# Designing a nanobody against NAD(P)H azoreductase

The target is NAD(P)H azoreductase from Amycolatopsis sp. CA-230715.

Target sequence: MRPGAFAYNTIRLWGETIRRESVVRSPYGDARIAPMHEADIAAVAVTALLDDGHAGAKYVLTGPESLSQREQVEIIGKATGRTIRFEELTEEQAERDGVPTMPLDYLRSAVGAPAEILPTIAEVTGRPARTFAEWAEDHAGDFR

Starting nanobody, numbered sequentially along the chain: EVQLVESGGGLVQAGGSLRLSCVASGIDFGLLGMAWYRQPPGNERDWVATIIGNILEYADSVKGRFTVSRDNAKNTLYLQMNSLEPEDTATYYCWDLFEDIWGQGTLVTVSS

Folding the sequences together gives this model.
Amino acid sequence: MRPGAFAYNTIRLWGETIRRESVVRSPYGDARIAPMHEADIAAVAVTALLDDGHAGAKYVLTGPESLSQREQVEIIGKATGRTIRFEELTEEQAERDGVPTMPLDYLRSAVGAPAEILPTIAEVTGRPARTFAEWAEDHAGDFR
Amino acid sequence: EVQLVESGGGLVQAGGSLRLSCVASGIDFGLLGMAWYRQPPGNERDWVATIIGNILEYADSVKGRFTVSRDNAKNTLYLQMNSLEPEDTATYYCWDLFEDIWGQGTLVTVSS
Repeated sequence: MRPGAFAYNTIRLWGETIRRESVVRSPYGDARIAPMHEADIAAVAVTALLDDGHAGAKYVLTGPESLSQREQVEIIGKATGRTIRFEELTEEQAERDGVPTMPLDYLRSAVGAPAEILPTIAEVTGRPARTFAEWAEDHAGDFR
Repeated sequence: EVQLVESGGGLVQAGGSLRLSCVASGIDFGLLGMAWYRQPPGNERDWVATIIGNILEYADSVKGRFTVSRDNAKNTLYLQMNSLEPEDTATYYCWDLFEDIWGQGTLVTVSS
């Protein structure tokens, strides 16, 4: 599974420009992913260690919601009390300007359909997967 | 593609300290889900510690003695090992949880 589904990545991708300029610049604002809270990933990893003694057991994980990049930015804005602009770029602009993005082929493939949602976190941990809004509240300080 | 290279192993006296490094290349998003494992001579690979985002977990046998940290600017995962015991003798590996990729390992030998 690629790290791009990991909600924590938004801090690396967007944290500096949100703090400095209240803006996110990215291609493919309508690309949809299902972001995972790191606490849910850790809970699955602990469960795997206890059940079979191997942290390397492969689970296919998603977060509980299909969210576009624009929707994620809006949710971060709500959690921080900031109005955050989304500035759509082309791939060429992002490459030229050195803008940090998720891999471009991944973003491109994620436009036009909902992200896949799997029940794996809830099934393995016995509790509902945490939402991106919950993640953003937990991490609001990383964007202020 | 991700590649992991461990270093910092060596021979140390019991009670001593070492810091291991795991340098990643080909990482687009940083070291978000990583772990340390060790393989004692003649034994199976044992879990040591995990870092996922800012969440740290340690095996009971190393808790209080070992510390994981990460430097995303250098794409490097660290394992600080203090109060080393002969039982800590092993080849230490870093592992990327999301890519399911291991490093080559670095040998730590703790002498009495």

Nothing here is measured: all structures and effects on binding are computed predictions.

## Round 1: N54D

Problem: Where does N54D, in CDR2, stand against the starting design in predicted binding?

Solution: Ahead. The starting nanobody cannot be placed reliably on the target, whereas the variant's Asp54 packs against target Tyr8 and hydrogen-bonds to it. A carboxylate is a good acceptor for a tyrosine hydroxyl, which may help anchor the loop. This variant becomes the parent, the design on which further substitutions are made.

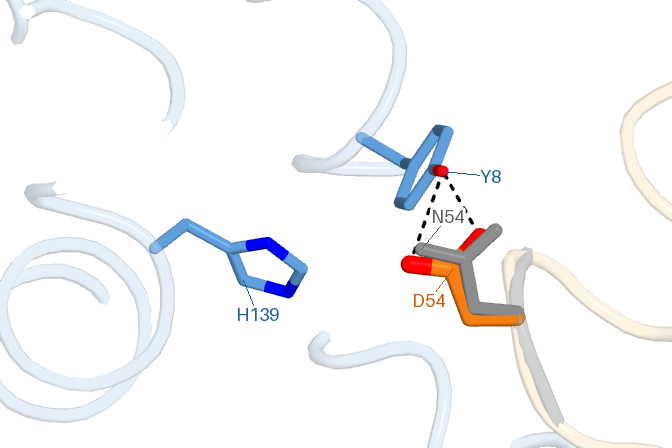
N54D beside target Tyr8 and His139, with the old side chain gray, the new one orange and target residues blue. The close-ups each come from a single predicted structure, whose polar contacts are dashed; only those that persist from model to model count as bonds in the text.

## Round 2: F29Y, L32I and G53L

Problem: Are F29Y and L32I in CDR1, with G53L in CDR2, a predicted gain or loss for binding?

Solution: A loss, so the parent stays. In the parent, Phe29 lies against target Pro3, Gly4, Met102 and Pro103, Leu32 meets target Phe6, and Gly53 grazes target Phe6 and Tyr8. The variant has no dependable placement, and this round cannot single out a cause.

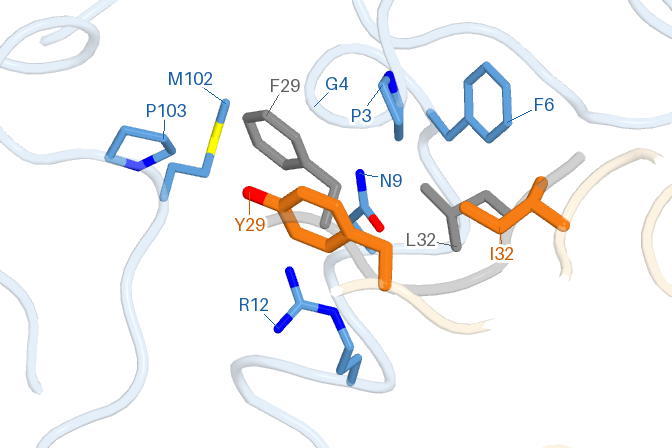
F29Y and L32I with target Pro3, Gly4, Phe6, Met102 and Pro103.

## Round 3: I52V

Problem: Is I52V, in CDR2, enhancing, neutral or detrimental for modelled affinity?

Solution: Neutral. Valine reaches the same target residues as isoleucine: Phe6, Glu38, Ile41 and Ala42. This largely nonpolar patch seems to accept either branched side chain. The parent keeps Ile52.

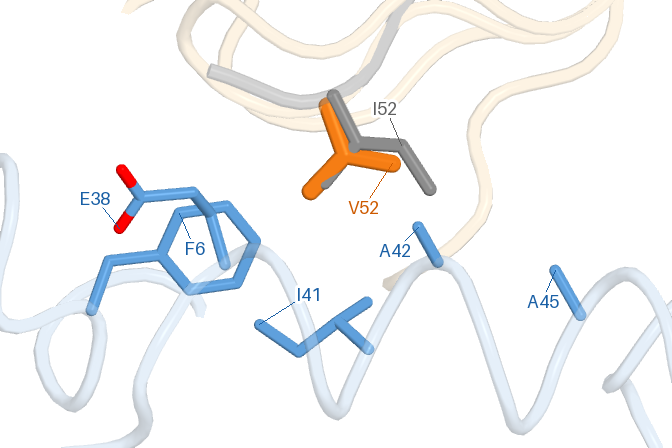
I52V with target Phe6, Glu38, Ile41, Ala42 and Ala45.

## Round 4: F29Y, I55V and E99K

Problem: Where does predicted binding stand with F29Y, I55V and E99K, one in each CDR?

Solution: Behind the parent, which is retained. Besides altering Phe29, the set shortens Ile55, which rests on target Glu38, Ala39 and Ala42, and reverses the charge of Glu99, which skims target Pro3. No convincing complex emerges, and the three effects cannot be separated.

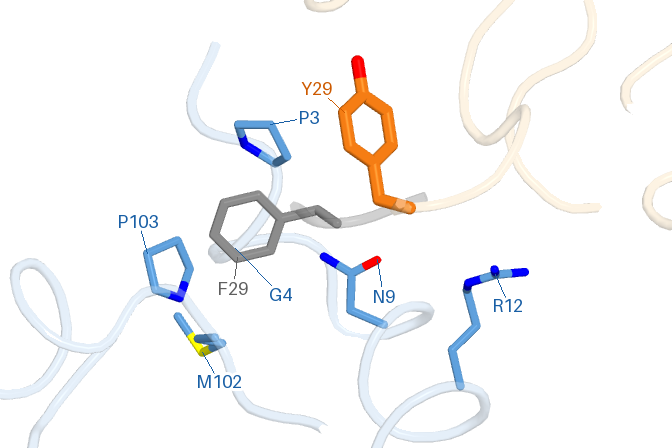
F29Y with target Pro3, Gly4, Met102 and Pro103.

## Round 5: G53E

Problem: Should we expect G53E to be a gain or a loss for binding?

Solution: A predicted loss. The parent's Gly53 lightly touches target Phe6 and Tyr8, and with glutamate the nanobody's placement becomes uncertain. There may be little room for a side chain, or the loop may need glycine's flexibility. Gly53 stays.

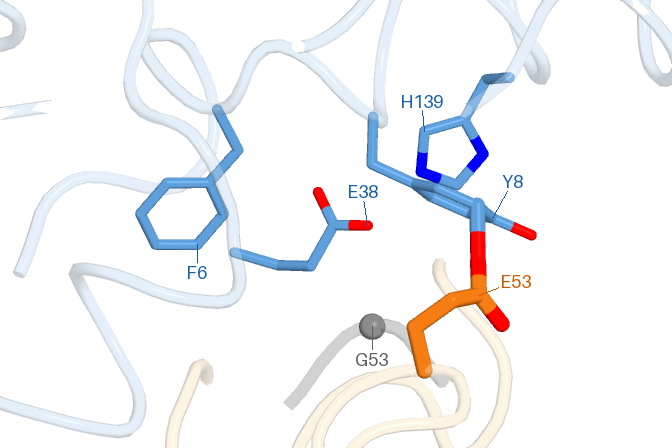
G53E with target Phe6, Tyr8, Glu38 and His139.

## Round 6: D28E

Problem: How would you classify the effect of D28E, in CDR1, on computed affinity?

Solution: Neutral. Either acid leans on target Pro103, so the extra methylene appears to matter little. Binder Leu32 picks up target Pro3 and Asn9 without evident benefit, and Asp28 is kept.

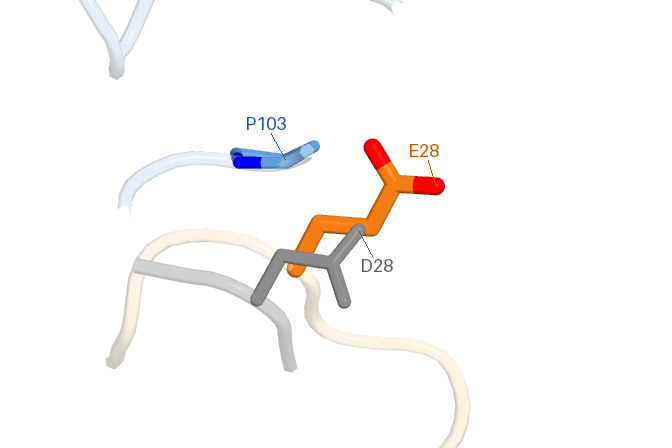
D28E beside target Pro103.

## Round 7: F29Y

Problem: How does F29Y alone compare with the parent in predicted binding?

Solution: Level, so Phe29 stays. Tyr29 keeps target Pro3 but gives up Gly4, Met102 and Pro103, while binder Leu32 gains target Pro3. Since tyrosine alone is tolerated, the losses in rounds 2 and 4 probably involve the accompanying substitutions.

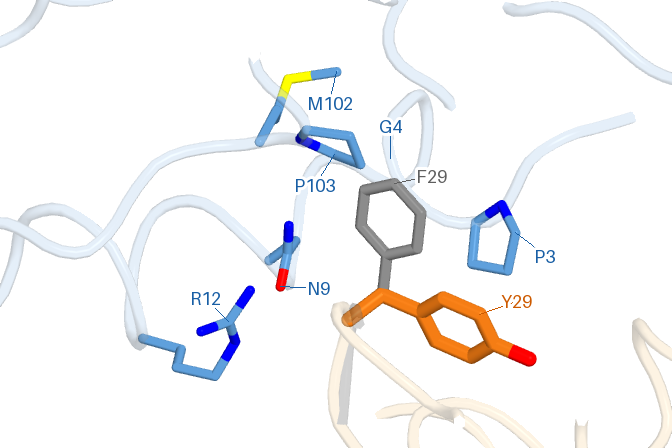
F29Y with target Pro3, Gly4, Met102 and Pro103.

## Round 8: L32K

Problem: Is L32K a gain or a loss for modelled binding?

Solution: A large loss. The parent's Leu32 sits against target Phe6, and the lysine variant finds no reliable fit. A likely reason is the cost of stripping water from a charged group at a nonpolar contact. Leu32 is retained.

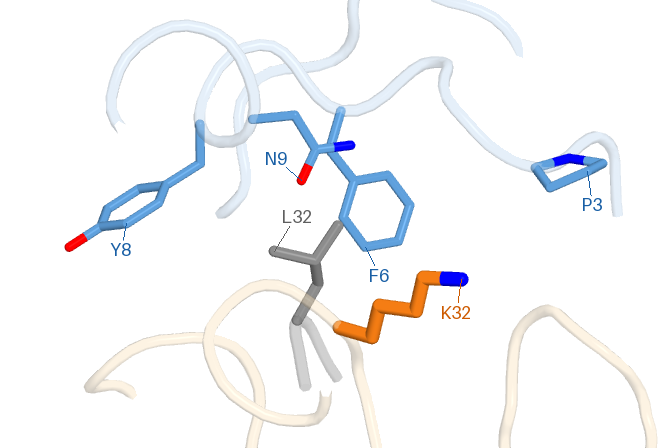
L32K with target Pro3, Phe6, Tyr8 and Asn9.

## Round 9: L97F

Problem: Is L97F, in CDR3, enhancing, neutral or detrimental for predicted affinity?

Solution: Neutral. Leu97 touches target Met1, and the larger phenylalanine also reaches target Ile41 and Ala45. The contacts do not explain why this wider reach brings no advantage. The parent is unchanged.

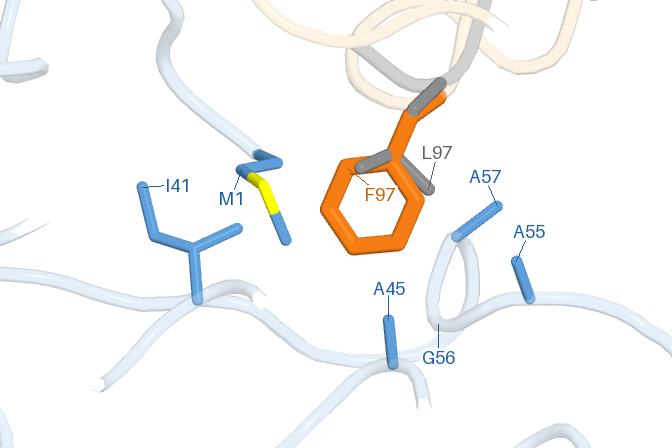
L97F with target Met1, Ile41, Ala45 and Ala55.

## Round 10: D54L

Problem: Where does D54L leave predicted binding relative to the parent?

Solution: Behind. Leucine's side chain cannot make the hydrogen bond from Asp54 to target Tyr8, and the complex is no longer well defined. Asparagine, which can hydrogen-bond, also falls short here, suggesting that the carboxylate itself matters. Asp54 stays.

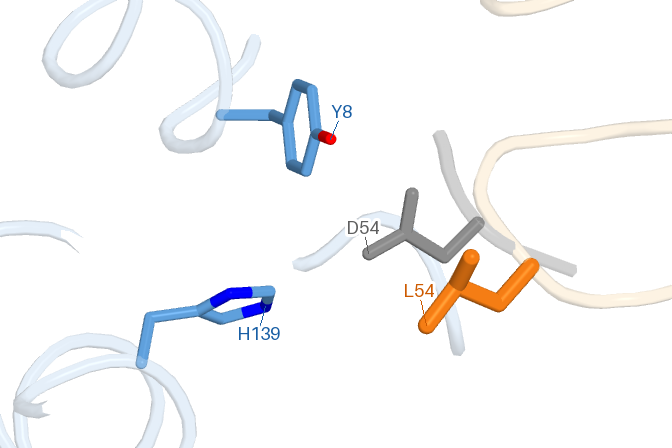
D54L beside target Tyr8 and His139.

## Round 11: L32V

Problem: Would L32V bring a gain or a loss in computed binding?

Solution: A loss. Leucine reaches target Phe6, but with valine the nanobody has no clear placement. Valine is shorter and branches nearer the backbone, so shape seems to count here as well as hydrophobicity. The parent keeps Leu32.

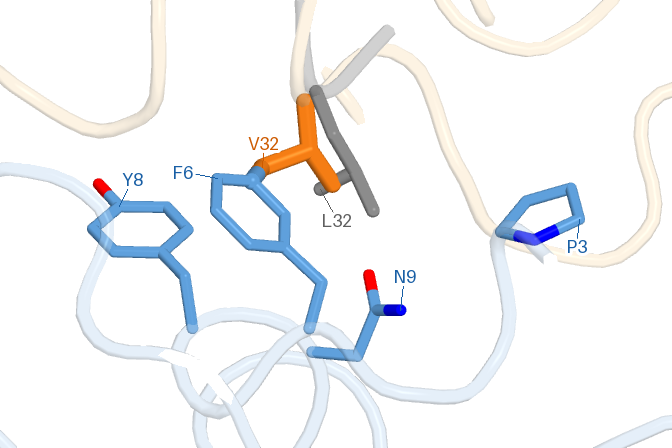
L32V with target Pro3, Phe6, Tyr8 and Asn9.

## Round 12: E57L

Problem: How would you classify E57L, in CDR2, for modelled affinity?

Solution: Enhancing. Glu57 has no lasting contact with the target, whereas Leu57 brushes target Val46, and binder Leu97 gains target Ala55. The direct contact is light, so removing a charge beside a nonpolar surface may matter as much as packing. E57L joins the parent.

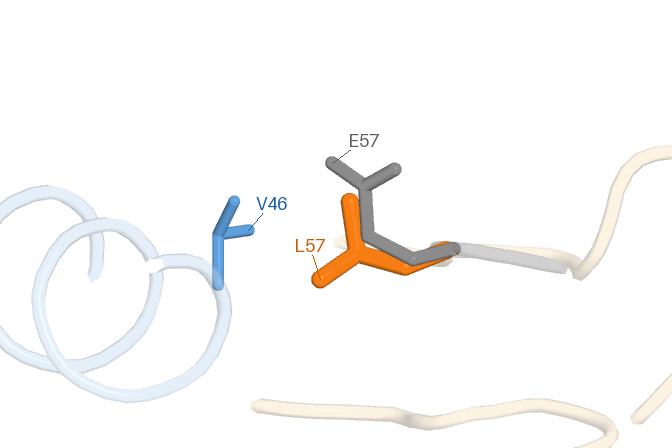
E57L beside target Val46.

## Round 13: F29Y, T50L and L97M

Problem: Where do F29Y, T50L and L97M together stand in predicted binding?

Solution: Ahead of the parent, and all three are carried forward. Tyr29 keeps only target Pro3 among phenylalanine's packing partners, and its backbone hydrogen-bonds to target Arg12. In CDR2, Thr50 has no steady partner, while Leu50 just reaches target Ala45 and Ala55.

Met97 trades target Met1 and Ala55 for Ile41, and binder Phe98 gains target Arg2. Better coverage of nonpolar surface is a plausible explanation, but no single substitution can take the credit.

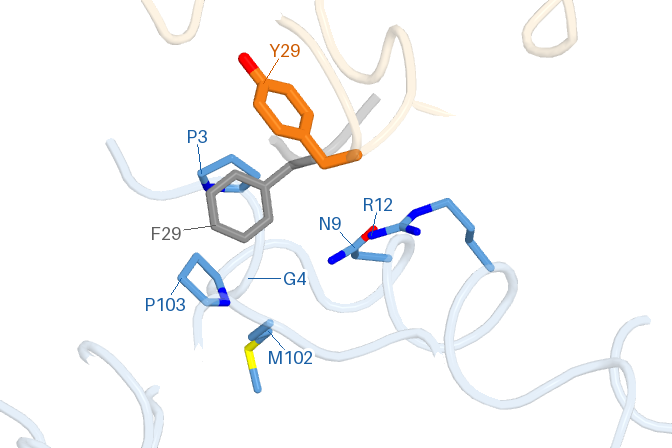
F29Y with target Pro3, Gly4, Arg12, Met102 and Pro103.

## Round 14: G53D

Problem: Is G53D expected to be a gain or a loss for binding?

Solution: A large predicted loss. Where glycine grazes target Phe6 and Tyr8, Asp53 presses against target Glu38, bringing two negative charges together. Packing also disappears between binder Leu32 and target Asn9, binder Ile52 and target Phe6, and binder Asp54 and target Tyr8. Repulsion and crowding probably shift the loop, which could explain G53E too. Gly53 stays.

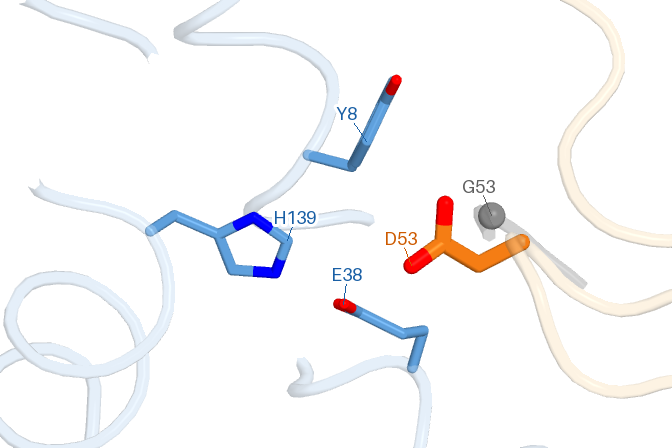
G53D with target Tyr8, Glu38 and His139.

## Round 15: Y29F

Problem: Is the reversal Y29F enhancing, neutral or detrimental for computed affinity?

Solution: Neutral, so Tyr29 remains. Phe29 regains target Gly4, Met102 and Pro103, keeping both target Pro3 and the backbone hydrogen bond to target Arg12. The hydroxyl appears dispensable, which points to T50L, L97M or both as the source of the gain in round 13.

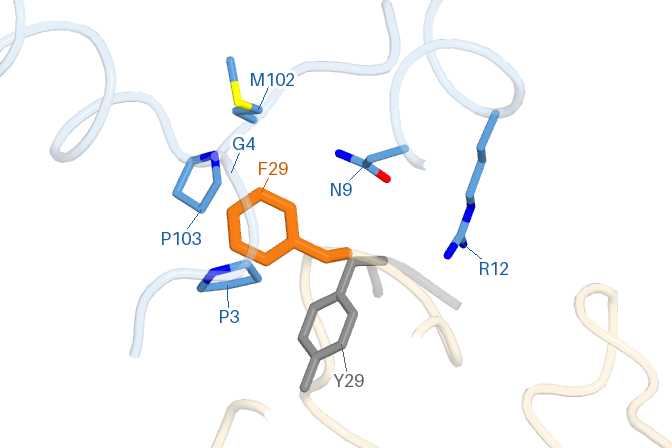
Y29F with target Pro3, Gly4, Arg12, Met102 and Pro103.

## Round 16: F98I

Problem: Where does F98I, in CDR3, stand against the parent in predicted binding?

Solution: Ahead, and it is kept. Like phenylalanine, Ile98 nestles against target Met1, Arg2, Pro3 and Phe6, but it adds a backbone-to-backbone hydrogen bond with Met1. The smaller side chain may let the two main chains approach, apparently outweighing the lost contact between binder Ile52 and target Phe6.

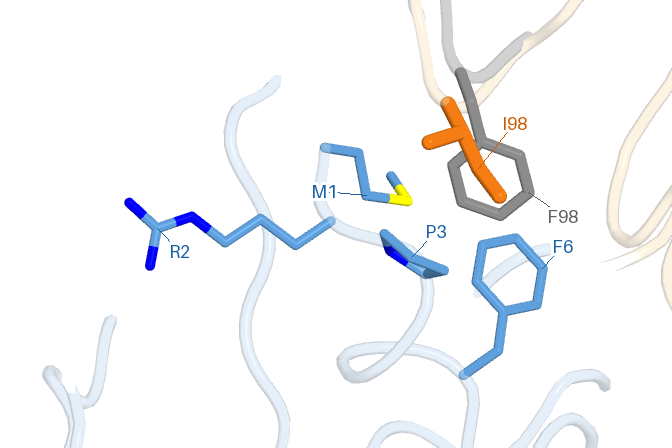
F98I with target Met1, Arg2, Pro3 and Phe6.

## The resulting design

The best design carries F29Y, T50L, N54D, E57L, L97M and F98I. It is predicted to bind far better than the starting nanobody, with a confidently modelled interface.

Final sequence: EVQLVESGGGLVQAGGSLRLSCVASGIDYGLLGMAWYRQPPGNERDWVALIIGDILLYADSVKGRFTVSRDNAKNTLYLQMNSLEPEDTATYYCWDMIEDIWGQGTLVTVSS

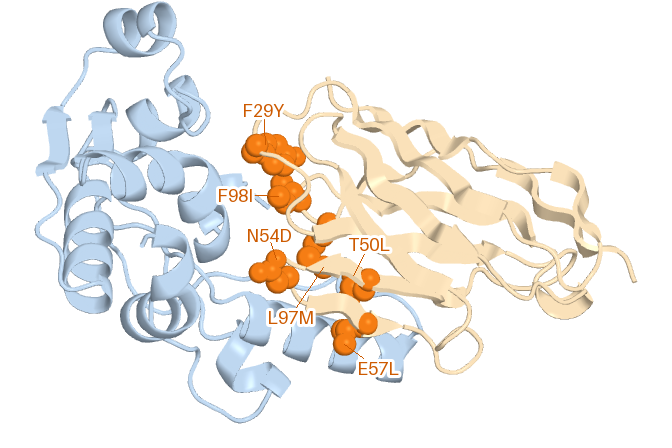
The final complex, with the target pale blue, the binder pale orange and side chains that differ from the start as orange spheres.

## What this target wants from a binder

In CDR2, the predictions favor Asp54 to hydrogen-bond with target Tyr8, and glycine at binder position 53. Nonpolar side chains suit the neighboring surface: Ile52 and Ile55 cover the target helix from Glu38 to Ala42, and valine is tolerated at 52. Leucine is favored over glutamate at 57, while Leu50 and Met97 are supported only as part of a set.

Near the target's N-terminus, the predictions favor Leu32 against target Phe6, and Ile98 with its backbone bonded to target Met1. Either phenylalanine or tyrosine serves at binder position 29, against target Pro3. Binder Tyr37, Trp95 and Trp102 surround target His54, and binder Trp47 meets target Leu49, though no round tests these four positions.

The predictions argue against an acid at binder position 53, lysine or valine at 32, and asparagine or leucine at 54. Extra contacts alone, as with Phe97, need not improve predicted binding.